# Interface mutations in a minibinder against thioredoxin 1

The target is thioredoxin 1 from the Pseudomonas syringae group.

Target sequence: MSVIVVNDDEFVKALEKKPPFLLAEFSRPGKNTFGEDDYSTRTGKIMDDLALEYDGKVVILRLPMESCEKTVKAYNVESVPTVIFFKQGERLETVTDFHLKFWFKTRLNEWLAQE

Starting binder sequence: DFLKEIRKEVRKLVYKYLPDKGVSKEIREILKALAKAKDVDAIDRLVNRLLEALEKSGPPELRRELYALFESEEVEEIIAAQ

Backbone model:
Amino acid sequence: MSVIVVNDDEFVKALEKKPPFLLAEFSRPGKNTFGEDDYSTRTGKIMDDLALEYDGKVVILRLPMESCEKTVKAYNVESVPTVIFFKQGERLETVTDFHLKFWFKTRLNEWLAQE
Amino acid sequence: DFLKEIRKEVRKLVYKYLPDKGVSKEIREILKALAKAKDVDAIDRLVNRLLEALEKSGPPELRRELYALFESEEVEEIIAAQ
Repeated sequence: MSVIVVNDDEFVKALEKKPPFLLAEFSRPGKNTFGEDDYSTRTGKIMDDLALEYDGKVVILRLPMESCEKTVKAYNVESVPTVIFFKQGERLETVTDFHLKFWFKTRLNEWLAQE
Repeated sequence: DFLKEIRKEVRKLVYKYLPDKGVSKEIREILKALAKAKDVDAIDRLVNRLLEALEKSGPPELRRELYALFESEEVEEIIAAQ
């Protein structure tokens, strides 16, 4: 399953289903001062990969900052990239700043191993 | 262990750039720390610090090679074996 792009209402409905494991990627993609993908765009590409690799195990949603103002406020999201890990609809961890794909995989694998 | 293999690949990059004349003292210290990093969190944190430092100065090739390393088939294969 690919990453699903959502607005505020769609996000609430997705959480109400209480998926066992969900990642919420808050995004504002762009270019850095070198004309290269910024950290939000790179995190989005990481999430795209993980959605395929963890298909059936982890739901991954993308929340564009401009389309998710209520959720941004509710979770006090102040920067991009921000990824929030949810377990059965409840926030487990909020992760700010850029992180490498293998860091996310290590955390997801540990998380899944705990059930 | 995948971490030993990741560290091996990271050290190759570090040792290539430690003698580079375009590397600032700040970047050199981060590279030295990265060569000694022993866990996933330390490697990730130091790579992030290195990327931030490279926004200000340093060889553009280092920034590109750093991204390429963690997106490489070699690293992906190491992670997949986990």

All structures and outcomes described here are computed predictions, and none is an experimental measurement.

## Binder helices 4 and 5

The first mutant, R63→Y with Y67→A and I79→L, is predicted to strongly destabilize the complex relative to the starting binder, the initial template. Y63 trades a salt bridge with target E36 for a hydrogen bond to target R42, which A67 scarcely reaches. L79 keeps target F102 but loses target K105, and the binder shifts.

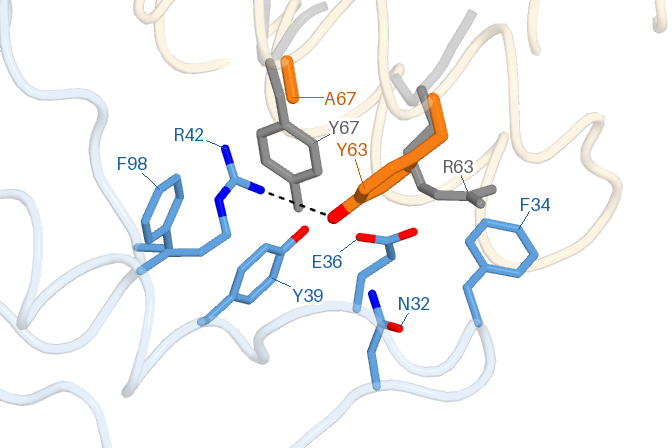
Target residues N32, F34, E36, Y39, R42 and F98 (blue) are shown with R63→Y and Y67→A, old side chains in gray and new ones in orange. Only one of the repeated predictions is pictured each time, with dashes for its possible hydrogen bonds; the discussion ignores those that don't recur across predictions.

Pairing R63→L with I79→L leaves predicted stability about unchanged, and the template stays. L63 lies against target F34 without the salt bridge, while L79 again loses target K105. Both losses seem tolerable here, which points to R63→Y or Y67→A as the likelier problem in the previous mutant.

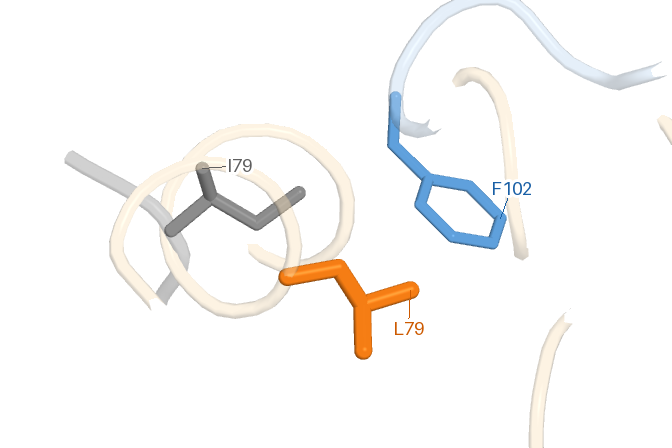
I79→L is shown by target F102, with the old binder overlaid on the new pose.

## Binder helix 3 and the target loop around H99

D44→L with L51→F is predicted to destabilize the complex severely. Binder D44 hydrogen bonds to target H99 and the backbone of target L100, which a leucine side chain cannot do. F51 adds contact with target L100, but the binder moves and its V40 and D41 lose target W103. The missing polar anchor is a plausible cause.

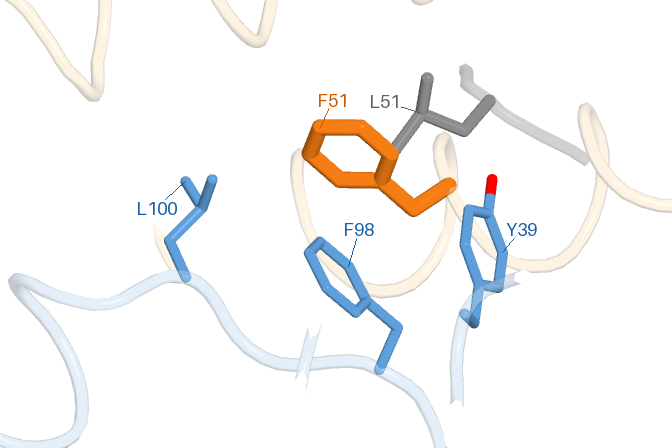
L51→F is shown with target Y39, F98 and L100.

Strong destabilization is also predicted for D44→W with N48→F. No reliable pose emerges, so new contacts cannot be read. In the template, binder N48 only grazes target D97 and F98; two aromatic rings may crowd this loop while sacrificing the aspartate's hydrogen bonds.

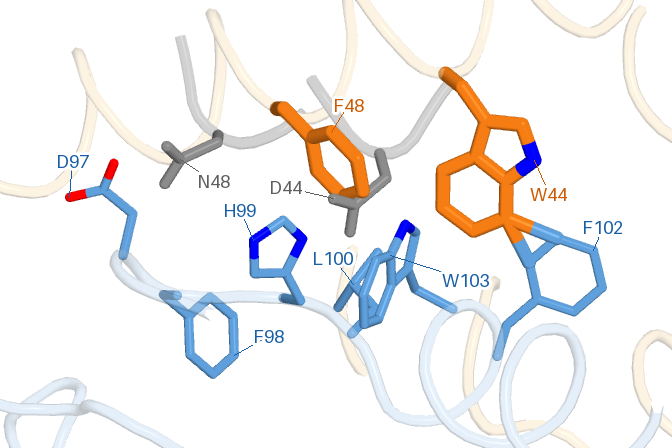
D44→W and N48→F are shown with target D97 to L100, F102 and W103.

The mutant carrying N48→R, L54→Y and Y67→E is predicted to greatly destabilize the complex, and its placement is uncertain. It enlarges two marginal residues and removes the ring that rests on target R42, but no modelled contacts identify the cause.

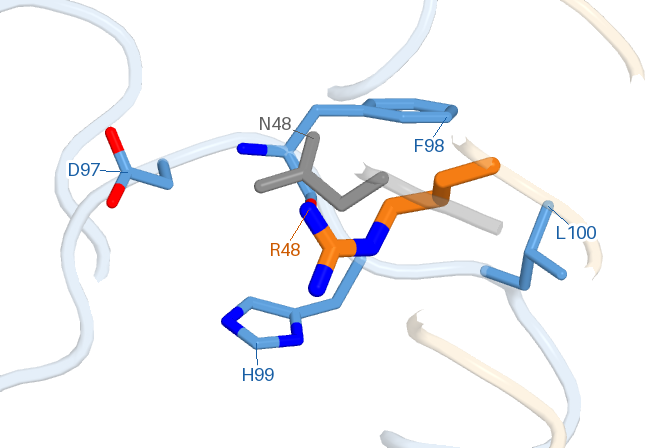
N48→R is shown with target D97, F98, H99 and L100.

## Binder position 63 and the charged target surface

Combining R63→Q and E76→D is predicted to destabilize the complex sharply. Q63 holds target E36 by a hydrogen bond in place of a salt bridge and leaves target F34. The shorter D76 loses the salt bridge to target K101, and the binder shifts. Weakening two separate charged contacts together may be responsible.

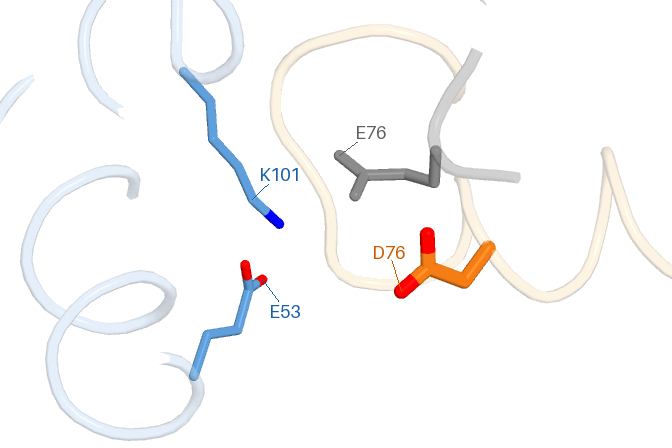
E76→D is shown with target E53 and K101.

I43→V, R63→D and Y67→F together are predicted to destabilize the complex, though less severely. V43 retains target F102, and F67 extends its packing to target I46 and F98. D63 forms a salt bridge with target R42 instead of target E36, while binder E71 loses its own bridge to that arginine, suggesting that the acids compete for one partner.

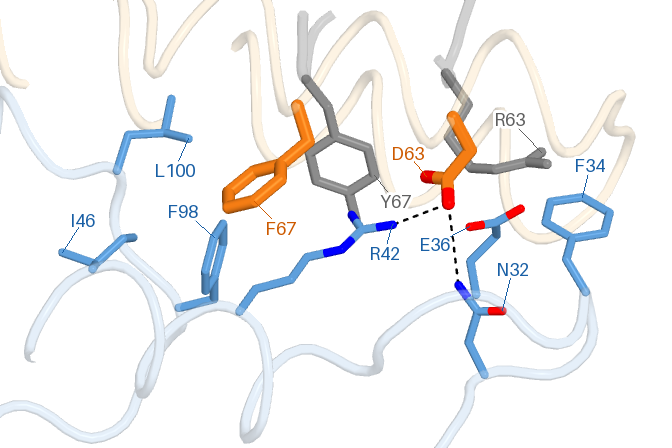
Y67→F and R63→D are shown with target residues including F34, E36, R42, I46 and F98.

For E52→Y with R63→E and F70→H, the prediction is strong destabilization. Position 52 remains peripheral, but E63 puts a negative charge beside target E36, and H70 gives up the phenylalanine's packing against target L100 and F102. Repulsion and lost hydrophobic contact probably both contribute.

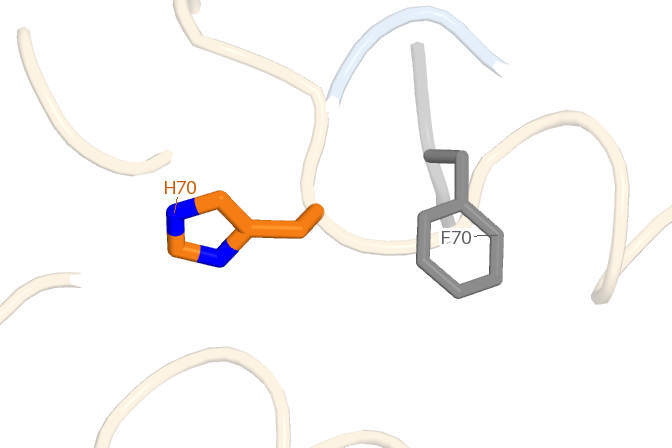
F70→H is shown with the old binder overlaid on the new pose and no target residue near enough to draw.

## Binder helices 1 and 2 and the loop at position 56

The triple mutant K12→E, A33→E and K56→E is predicted to stabilize the complex and becomes the template. Positions 12 and 33 make no lasting target contact before or after, whereas E56 newly rests against target F34. The binder resettles, with its E71, V75 and E76 gaining packing on target K101, F102 and K105, respectively, while its L51 leaves target F98. The added negative charge may suit this site's basic residues, but no single mutation can be credited.

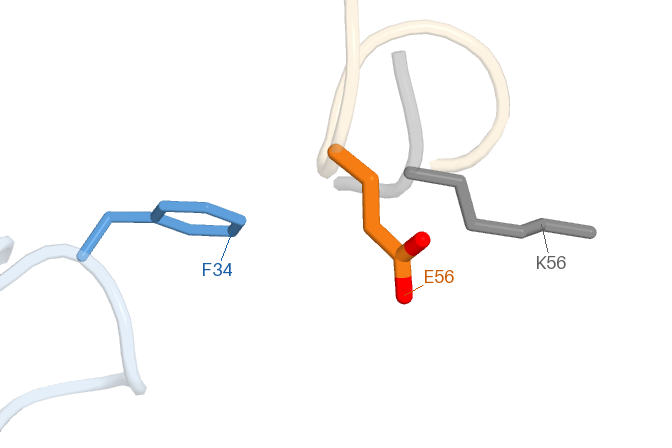
K56→E is shown by target F34, with the old binder overlaid on the new pose.

## The hydrophobic patch around target F102

On this template, D44→Q with L51→V and F70→E is predicted to destabilize the complex greatly. No dependable pose results. E70 would put a charge against target L100 and F102, and Q44 may be too long for the aspartate's hydrogen bond geometry.

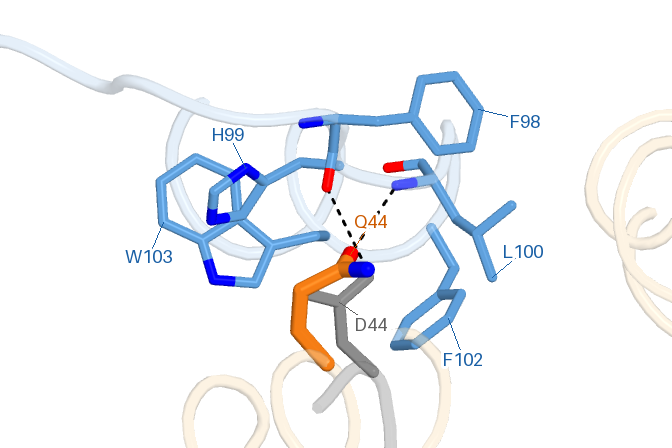
D44→Q is shown with target F98, H99, L100, F102 and W103.

A large predicted destabilization follows V40→W, Y67→I and E76→I. Binder V40 touches target F102, W103 and T106, but tryptophan keeps only the first, perhaps because it is too bulky. I67 retains target R42 but loses target F98, and I76 exchanges the salt bridge with target K101 for nonpolar packing.

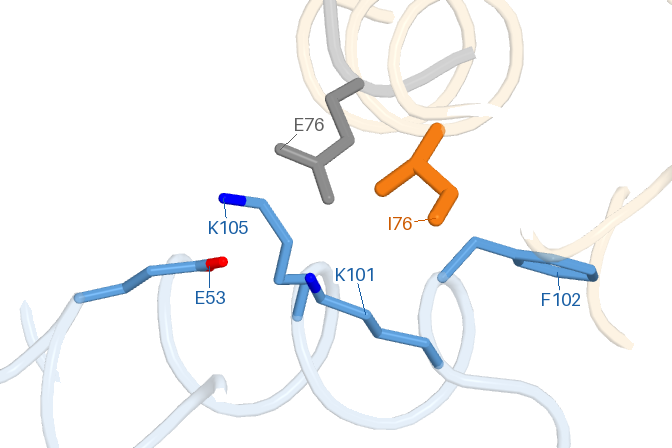
E76→I is shown with target E53, K101, F102 and K105.

## Binder positions 51 and 70

L51→E with P60→L is predicted to strongly destabilize the complex. Where L51 only brushed target Y39, E51 forms a salt bridge with target R42; L60 has no steady partner. The binder shifts, and its E56, Y67 and E71 lose packing. The new ion pair may draw it out of a better arrangement.

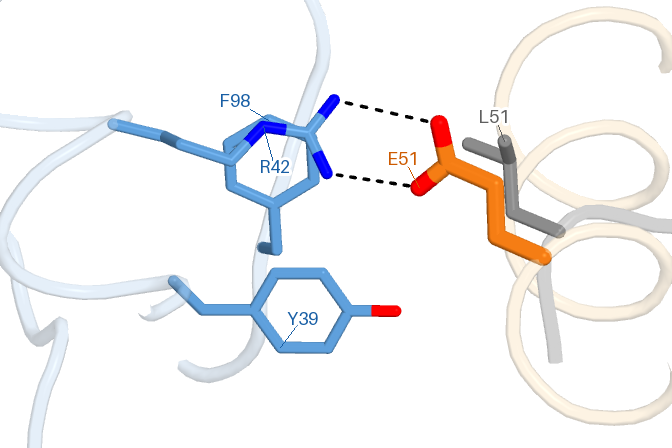
L51→E is shown with target Y39, R42 and F98.

E56→Q and F70→Y together are predicted to destabilize the complex severely, leaving no trustworthy pose. The added hydroxyl may fit poorly against target L100 and F102, although the loss of charge at binder position 56 could also matter.

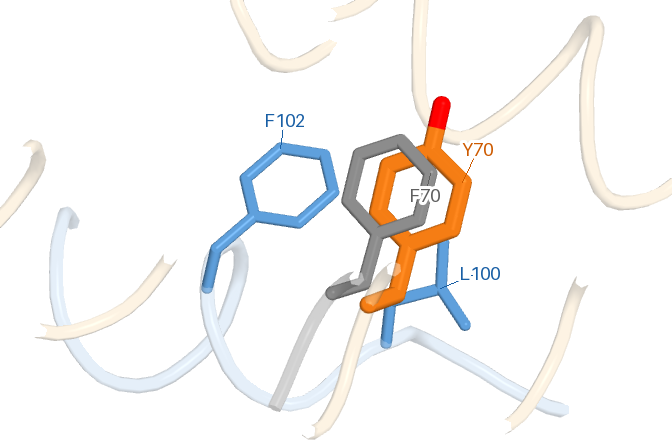
F70→Y is shown with target L100 and F102.

Combining L51→Q with the reversion E56→K is predicted to be strongly destabilizing. Q51 hydrogen bonds to target R42, K56 leaves target F34, and the shifted binder loses packing at Y67, E71 and V75. As with glutamate, a polar residue at position 51 engages the arginine while contacts elsewhere disappear.

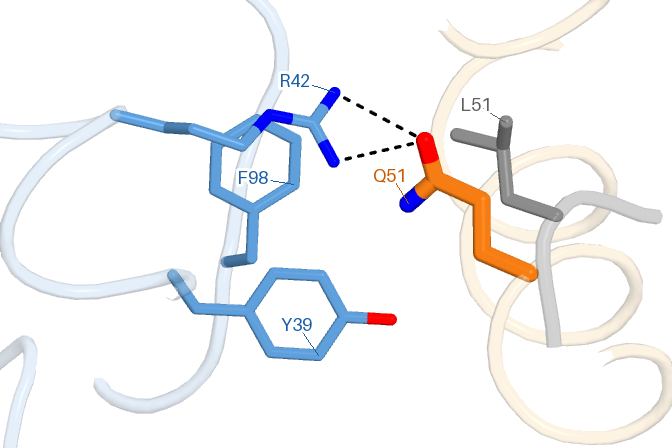
L51→Q is shown with target Y39, R42 and F98.

## Contacts along target H99 to K105

D44→N with E76→D is predicted to stabilize the complex, and both mutations enter the template. N44 loses the hydrogen bond to target H99 but preserves the one to the target L100 backbone, keeps its packing and adds target F102. D76 moves the salt bridge from target K101 to K105, and binder E55 gains a hydrogen bond to target N32. E76→D fared poorly alongside R63→Q on the starting template, so its value may depend on context.

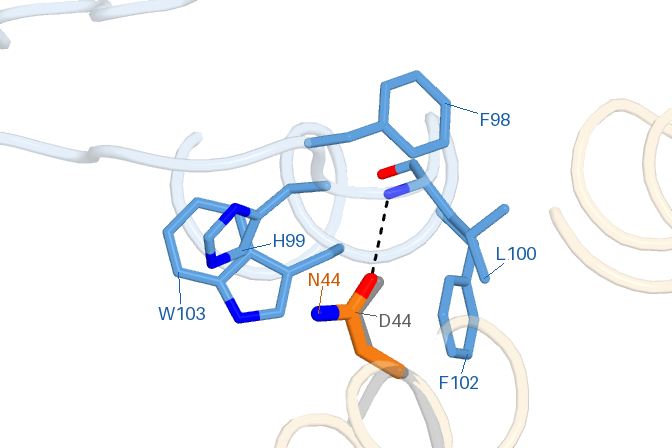
D44→N is shown with target F98, H99, L100, F102 and W103.

The mutant with L51→E, E71→Q and I79→L is predicted to greatly destabilize the complex and is not retained. E51 again pairs with target R42 and also hydrogen bonds to target Y39. In the shifted pose, Q71 leaves target K101, and L79 loses the isoleucine's contacts with target F102, K105 and T106. The new polar bonds apparently fail to compensate.

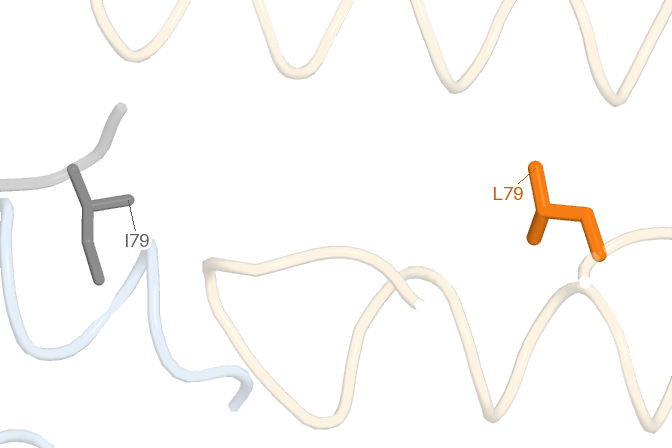
I79→L is shown with the old binder overlaid on the new pose and no target residue near enough to draw.

## The whole interface

The best design carries K12→E, A33→E, D44→N, K56→E and E76→D. Together they are predicted to stabilize the complex greatly relative to the start, with a confidently modelled interface.

Final binder sequence: DFLKEIRKEVRELVYKYLPDKGVSKEIREILKELAKAKDVDAINRLVNRLLEALEESGPPELRRELYALFESEEVDEIIAAQ

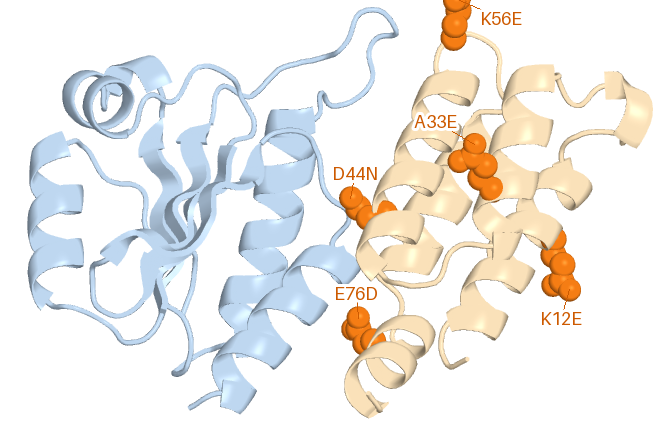
The final complex is shown with the target in pale blue, the binder in pale orange and the mutated side chains as orange spheres.

The predictions favor a hydrophobic center in which binder V40, I43, V47, F70, V75 and I79 cover the patch around target L100 and F102. Beside it, they favor asparagine or aspartate at binder position 44, short polar residues that hydrogen bond to the target backbone, and tyrosine at 67 against target R42 and F98. At the rim, binder D41, R63 and D76 pair with target R107, E36 and K105, respectively, while binder E55 and E56 lie against target F34. Leucine also appears tolerable at binder position 63.

The predictions disfavor larger or nonpolar residues at binder position 44, added polarity at 70, tryptophan at 40, acids at 63 and replacement of L51, even when new contacts form. Because every mutant combines mutations, each of these single-position preferences is an inference.